# Mutations in a nanobody designed against a Caldicellulosiruptor DUF4325 domain-containing protein

Target sequence: MIKLSEFGSIVCSRKNGEIVREKILEEIKNGNIVEINFEGVEMINHSFADEAFGKLLYDLPVDVFKNRIKFIKANDDVKGIIKMAIAERYRLIEEEKKIAV

Starting nanobody (VHH, 124 residues): QVQLQESGGGLVQAGGSLRLSCAASGRAFSMLNMGWFRQAPGKEREFVATVKSDGSETVYADFVKGRFTLSRDNAKNMVYLQMNSLKPEDTAVYYCGAAWDVDLDRSERDFDYWGQGTQVTVSS

A model of the two together, with the target as the first chain:
């Protein structure tokens, strides 16, 4: 379990995003289902969410991302930002594939 | 951004069949759970069916009772609702919906994108 309230009630930095992403990847390597707990987190921003969660799409198969990562106890605003970060990064990855020869 | 377009609605006699299609734009289709909802005049929008992004699980509303079949074609970014044994009570606007297949704490009916709807009318 990764408790994001350890970073505070407002989590906004790409540095903290990188830390969270590396923790997630370590748990996946260990064969675990990763619970990301947002209890006590009032706000995140897009930069944090993209760095922590969106960029996982470069490192994980979509199947692993969908089945091994759980976002729990997030408020509605935080859920919206998570969805937008994942959606935008997925779109960018697909556009990168179009350019690749 | 995901855009959804329904087609295949129309007028059909009771006991007849109709196949609804939903075309999804974008390359993220493989990460989208897809579903159908319907809304009759004066009623709230109600769940009809949903299918996981990988096709691993399909869930139907109780009133479907094996009459409808939901399928998806990830190669063509299409979702289909085959509706058999149609009844006048099935008359409604049918909406295609999509939700990111991300485990955000149990929201099977919380969809992120909606189509414009297609009218299905079942005459007696």
């Amino acid at each position: 379990m990764i408790k994001l309230s350890e970073f505070g009630s407002i989590v906004c930095s790409r540095k903290n995003g990188e830390i969270v992403r590396e923790k997630i990847l370590e748990e996946i390597k260990n064969g675990n289902i990763v619970e990301i707990n947002f209890e006590g987190v009032e706000m995140i921003n897009h930069s944090f969410a993209d760095e922590a969660f969106g960029k996982l799409l470069y490192d994980l198969p979509v199947d692993v991302f969908k089945n091994r990562i759980k976002f729990i106890k997030a408020n509605d605003d935080v859920k919206g930002i998570i969805k937008m970060a994942i959606a935008e990064r997925y779109r960018l990855i697909e556009e990168e594939k179009k350019i690749a020869v | 951004q995901v855009q959804l377009q329904e087609s295949g609605g129309g007028l059909v006699q009771a006991g007849g069949s109709l196949r609804l299609s939903c075309a999804a734009s974008g390359r993220a289709f493989s990460m989208l759970n897809m579903g159908w909802f319907r809304q009759a005049p004066g009623k709230e929008r109600e769940f009809v069916a949903t299918v996981k992004s990988d096709g691993s699980e399909t869930v139907y509303a109780d009133f479907v009772k094996g009459r409808f079949t939901l399928s998806r074609d990830n190669a063509k970014n299409m979702v289909y609702l085959q509706m058999n044994s149609l009844k006048p009570e099935d008359t409604a606007v049918y909406y295609c919906g999509a939700a990111w297949d991300v485990d955000l704490d149990r929201s099977e009916r919380d969809f992120d994108y909606w189509g414009q709807g297609t009218q299905v009318t079942v005459s007696s």

The site on the target combines helical residues (including V62, F65, K66, K79, I82, K83, I86, A87, Y90 and E94) with a strand running from I69 to I72 and the loop that follows it. It mixes hydrophobic side chains with several lysines. In the starting design, the nanobody's CDR1 lies against V62, F65, Y90 and E94, and CDR2 reaches K66. CDR3 spans the strand and the helix carrying K83, with a backbone hydrogen bond from its D103 to the target's F71.

All structures and binding outcomes here come from computational prediction, and none is measured experimentally. Residues are numbered sequentially along each chain, without an antibody numbering scheme. Every mutation is in the nanobody, and each trial is compared with the baseline, the best design up to that point.

## Trial 1. D112E

D112, in CDR3, lies against the target's K83 and forms a salt bridge with it. D112E keeps the charge and adds a methylene group. All told, the variant is predicted to bind the target far more weakly. It has no reliable pose from which to read new contacts. Charge alone is evidently insufficient, and the shorter reach of aspartate may matter for meeting the lysine or shaping the loop.

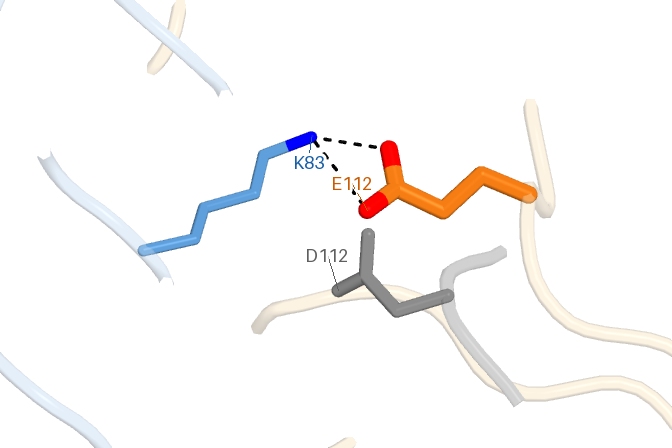
D112E beside the target's K83, with the old side chain in gray, the new one in orange and target residues in blue. Here and below, any dashes link polar atoms that lie close in one sampled model; the text goes by what most predictions agree on, which may be fewer bonds.

## Trial 2. D101N+V102Y

In CDR3, D101 contacts the target's K66, while V102 sits against the hydrophobic F65, F71 and I86. The effect of D101N+V102Y is a much looser predicted hold, and the complex can no longer be modelled with confidence. Asparagine removes a negative charge beside a lysine, and tyrosine may be too large for the space valine fills. Either could be responsible.

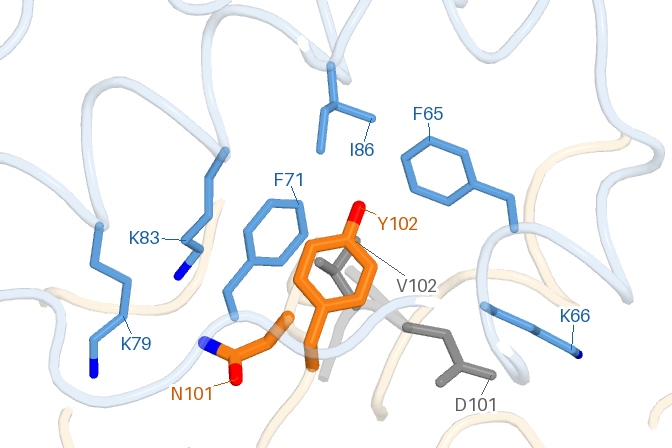
D101N+V102Y with the target's F65, K66, F71, K79, K83 and I86.

## Trial 3. M31H

M31, in CDR1, nestles among the target's V62, F65 and Y90. Relative to the baseline, M31H makes the predicted interaction much weaker. No dependable binding geometry emerges. A flexible, nonpolar methionine probably adapts to this hydrophobic patch better than a rigid, polar imidazole ring can.

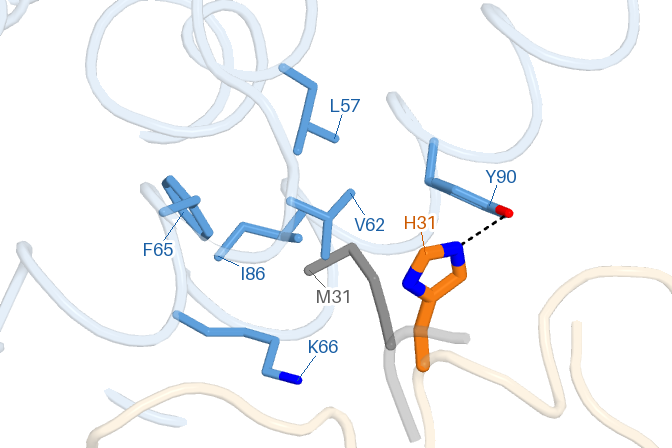
M31H among the target's L57, V62, F65, K66, I86 and Y90.

## Trial 4. D112G

D112G removes the side chain that pairs with the target's K83. The predicted outcome is a large loss of affinity, with the nanobody's placement left uncertain. Glycine cannot form the salt bridge and also makes the backbone more flexible. Taken with D112E, this suggests that both the charge and the geometry of aspartate count.

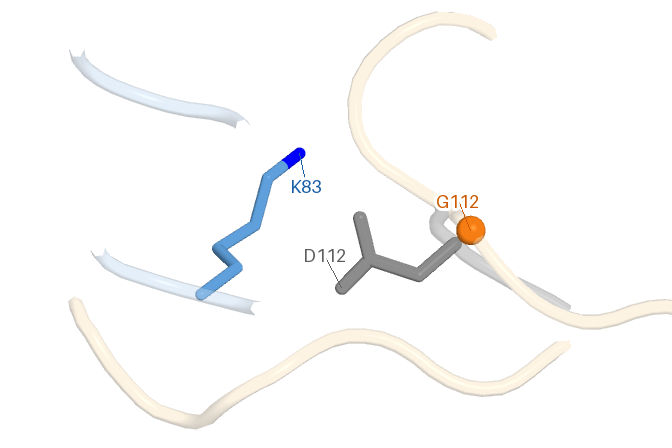
D112G and the target's K83, with the variant overlaid on the baseline pose.

## Trial 5. S53F+V102I

S53, in CDR2, forms a hydrogen bond with the target's K66, and V102 contacts F65, F71 and I86. The S53F+V102I mutant should bind far less avidly than the baseline. Its predicted pose is too uncertain to interpret. Phenylalanine replaces a hydrogen-bonding hydroxyl with a bulky ring, which is a plausible cause, although even the modest enlargement to isoleucine could contribute.

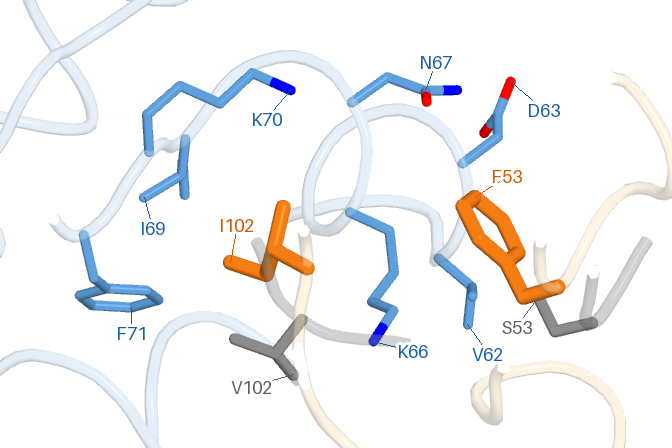
S53F+V102I near the target's V62, K66, N67, I69 and F71.

## Trial 6. D54E+D112S

D54, in CDR2, only grazes the target's K66, whereas D112 holds the salt bridge to K83. D54E+D112S is probably a worse binder, though the drop is smaller than in the earlier trials at position 112. Again there is no trustworthy pose. Serine cannot supply the charge that pairs with K83, but its effect is not separable from that of D54E.

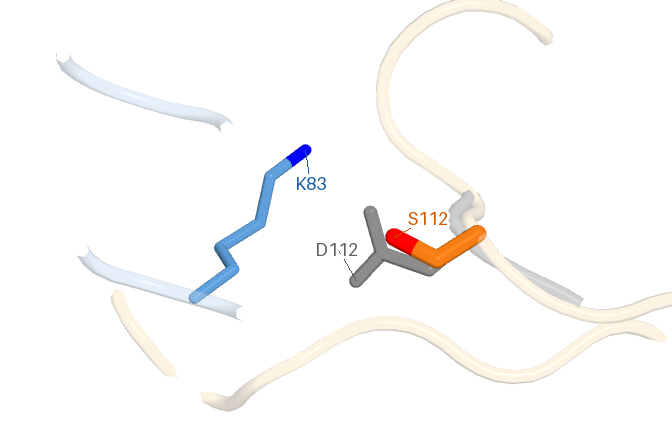
D112S and the target's K83, with the variant superposed on the baseline pose.

## Trial 7. A28M+D101Y

A28, in CDR1, rests on the target's Y90, and D101 lies against K66. Overall, A28M+D101Y is expected to bind much more weakly, and no well-defined complex is predicted. Both mutations add bulk at existing contacts, so crowding is possible. D101Y also removes the negative charge near K66, as D101N does, but neither is tested alone.

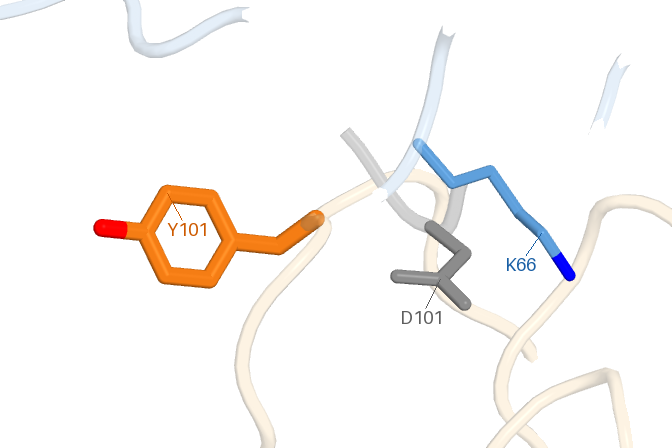
D101Y and the target's K66, with the variant overlaid on the baseline pose.

## Trial 8. L104M

L104, in CDR3, lies against the target's F71, I82 and K83, and its backbone forms a hydrogen bond with K79. With L104M, the predicted hold on the target becomes tighter. Yet M104 makes no persistent contact with the target, so its contacts do not explain the gain. The loop may settle differently, since V102 now lies against F71, K79, I82 and K83, much as the leucine did. L104M enters the baseline.

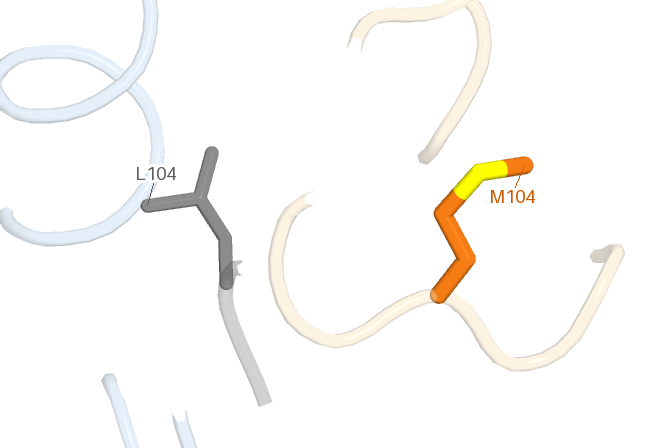
L104M, with the previous binder superposed on the new pose and no target residue near enough to draw.

## Trial 9. S30R+D54S

S30, in CDR1, brushes the target's K66 and Y90, and D54 is also at the fringe of K66. Compared with the baseline, S30R+D54S greatly weakens the modelled interaction. The variant cannot be placed reliably on the target. Adding an arginine and removing an aspartate both make the surface facing K66 more positive, so repulsion is a reasonable guess, as is crowding by the arginine.

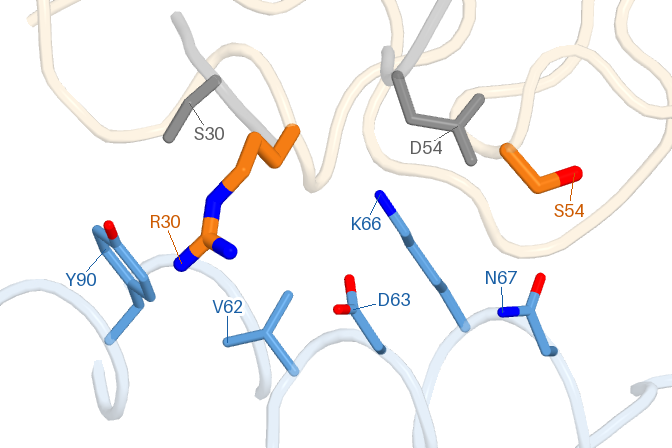
S30R+D54S near the target's V62, D63, K66, N67 and Y90.

## Trial 10. R27I+V102P

R27, in CDR1, contacts the target's E94 and forms a salt bridge with E95, while lying near the like-charged K98. V102 contacts F71, K79, I82 and K83. For R27I+V102P, the prediction is a large loss of affinity, without a credible pose. Isoleucine gives up the pairing with glutamate, and proline may distort the CDR3 backbone beside the target's strand. The two effects cannot be told apart.

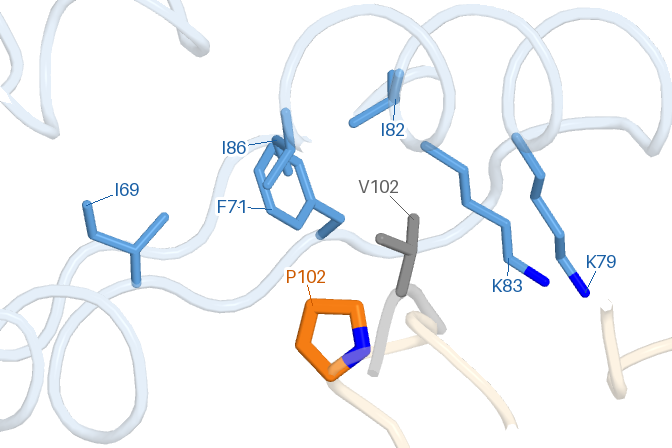
V102P with the target's I69, F71, K79, I82, K83 and I86, with the variant overlaid on the baseline pose.

## Trial 11. D54N+R106N

D54 makes only marginal contact with the target's K66, and R106, in CDR3, has no lasting contact at all. The D54N+R106N mutant should bind more avidly than the baseline. N54 forms a hydrogen bond with the target's N67, while N106 still has no stable partner. Elsewhere, the nanobody's M31 gains contact with F65, and S53 loses its hydrogen bond to K66.

The new hydrogen bond may help, as may removing an arginine from a loop that faces a lysine-rich surface. Neither mutation can be credited alone, and both are carried forward.

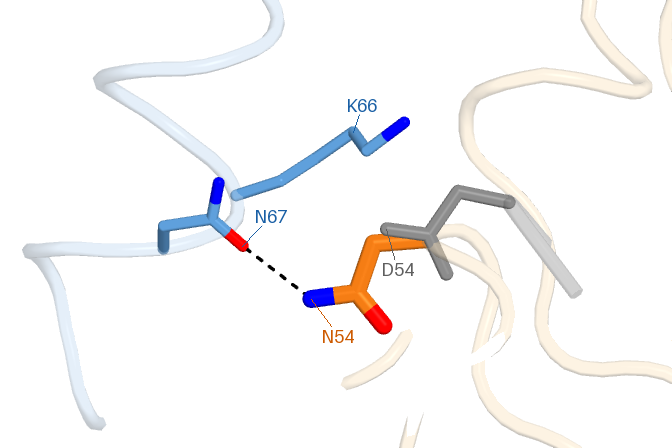
D54N beside the target's K66 and N67.

## Trial 12. A28I

A28 presents its methyl group to the target's Y90, and A28I puts a larger, branched side chain there. This variant is probably a worse binder. I28 still touches Y90, but the neighbouring R27 loses its packing against E94. The extra bulk finds no new partner and may displace CDR1, a reading also compatible with the A28M-containing variant.

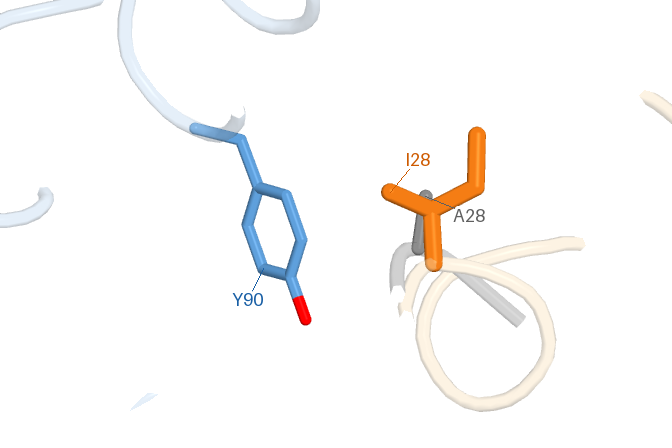
A28I against the target's Y90.

## Trial 13. S30E+M104F

The backbone of S30 forms a hydrogen bond with the target's K66, while M104 has no consistent target contact. Taken together, S30E+M104F is predicted to bind more strongly. E30 keeps the backbone bond, lies against V62 and Y90, and forms a hydrogen bond with Y90. F104 settles against F71, K79, I82 and K83. S53 regains its bond to K66. R27 trades its packing and salt bridge with E94 for a backbone hydrogen bond, and does the reverse at Y90, swapping a backbone bond for packing.

Glutamate appears long enough to reach the tyrosine hydroxyl, and the phenyl ring suits a patch of hydrophobic residues and lysine stems. Both may contribute, and both join the baseline.

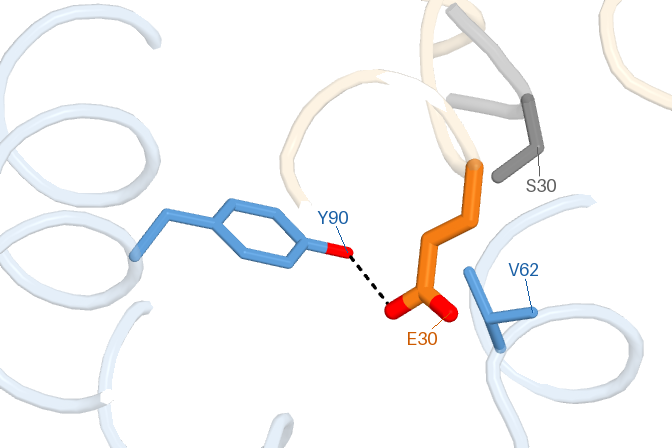
S30E with the target's V62 and Y90.

## Trial 14. N54H+F104M

In this baseline, N54 only skims the target's K66, and F104 lies against F71, K79, I82 and K83. N54H+F104M loosens the predicted hold. H54 makes slight contact with K66 and N67, M104 has no sustained contact, and the pose shifts. S53 and D101 both lose K66, while R27 returns to its salt bridge with E94 and backbone bond to Y90. Loss of the ring's packing is the likelier cause, although N54H may play a part.

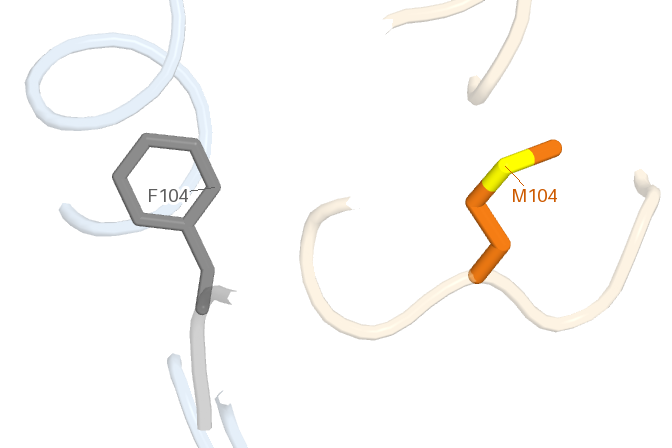
F104M, with the previous binder superposed on the new pose and no target residue within drawing range.

## Trial 15. R27K+E30I

R27 lies along the target's Y90 and I93, with a backbone hydrogen bond to E94. E30 contacts V62 and Y90 and forms hydrogen bonds with Y90 and, through its backbone, K66. Relative to the baseline, R27K+E30I makes the computed interaction much weaker.

K27 now has a backbone bond to Y90 and touches E94, but no longer I93. I30 retains the K66 bond and touches Y90, without the V62 contact or the hydrogen bond to Y90. In CDR3, W100 loses I86 and Y90, although V102 gains I86. Disrupted packing around Y90 probably underlies the loss, which cannot be assigned to either mutation.

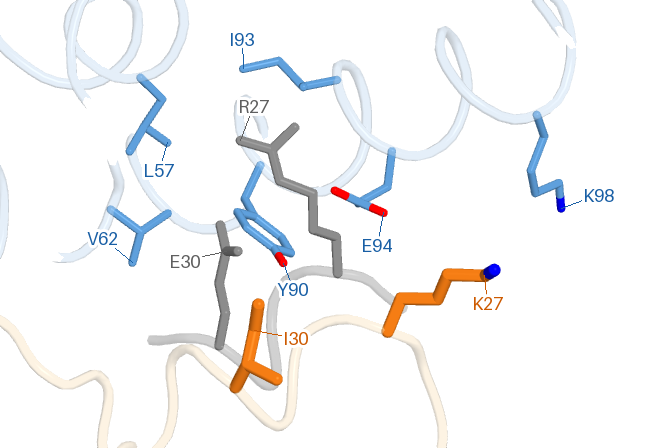
R27K+E30I with the target's L57, V62, Y90, I93, E94 and K98.

## Trial 16. F104V

F104V puts a small, branched side chain in place of the ring that contacts the target's F71, K79, I82 and K83. The predicted outcome is a loss of affinity. V104 keeps no regular contact, and the pose moves much as in trial 14. S53 and D101 lose K66, R27 regains the E94 salt bridge, and E30 ends up near the like-charged E94.

This single mutation shows that phenylalanine is favored over valine here, probably because its ring anchors the loop. Size alone does not explain the position, since methionine outperforms leucine in trial 8 without touching the target.

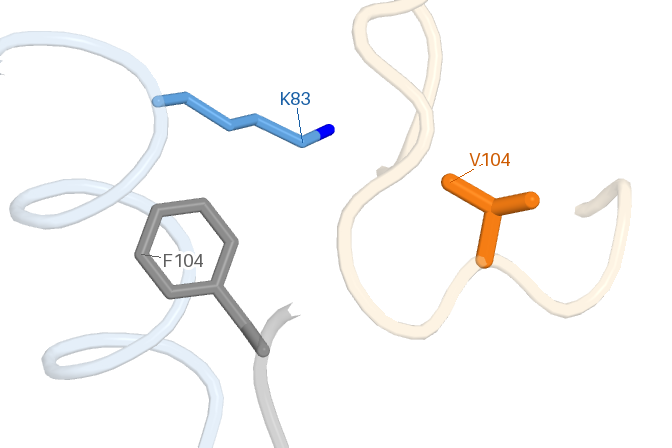
F104V near the target's K83, with the previous binder superposed on the new pose.

## The best design and what the target favors

The best design is that of trial 13, which differs from the start by S30E+D54N+L104F+R106N. It is predicted to bind far better than the starting nanobody, with a confidently modelled interface.

Final sequence: QVQLQESGGGLVQAGGSLRLSCAASGRAFEMLNMGWFRQAPGKEREFVATVKSNGSETVYADFVKGRFTLSRDNAKNMVYLQMNSLKPEDTAVYYCGAAWDVDFDNSERDFDYWGQGTQVTVSS

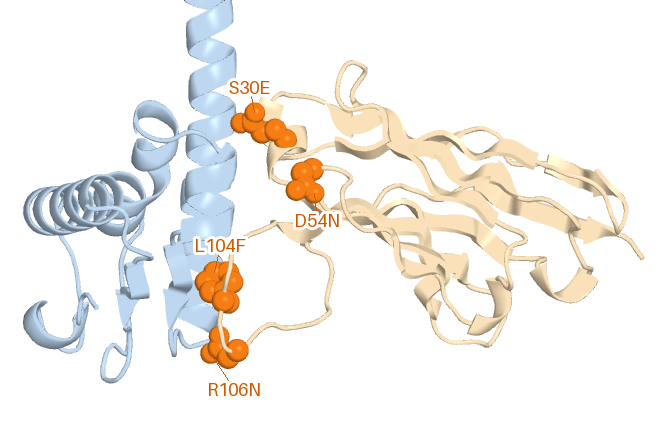
The final complex, with the target in pale blue, the binder in pale orange and the side chains that differ from the start as orange spheres.

In CDR3, the predictions favor phenylalanine at 104, against the target's F71, K79, I82 and K83, and aspartate at 112, paired with K83. The nanobody's D103 and D105 form backbone hydrogen bonds with the target's F71, D103 makes a salt bridge with K70, and N106 now forms hydrogen bonds with A74 and K79. W100 covers K83, I86, A87 and Y90. These contacts appear to carry the interface, although W100, D103 and D105 are never varied.

In CDR1, the predictions favor a small residue at 28, against the target's Y90, and a flexible, nonpolar methionine at 31, on the patch formed by V62, F65 and Y90. Evidence from paired mutations also supports keeping R27, E30, S53, D101 and V102, with asparagine at 54 and 106.

The predictions disfavor replacing D112, even with glutamate, placing histidine at 31, enlarging A28 and shrinking F104 to valine. More tentatively, they argue against added positive charge facing the target's K66, and against bulkier residues or proline at 102.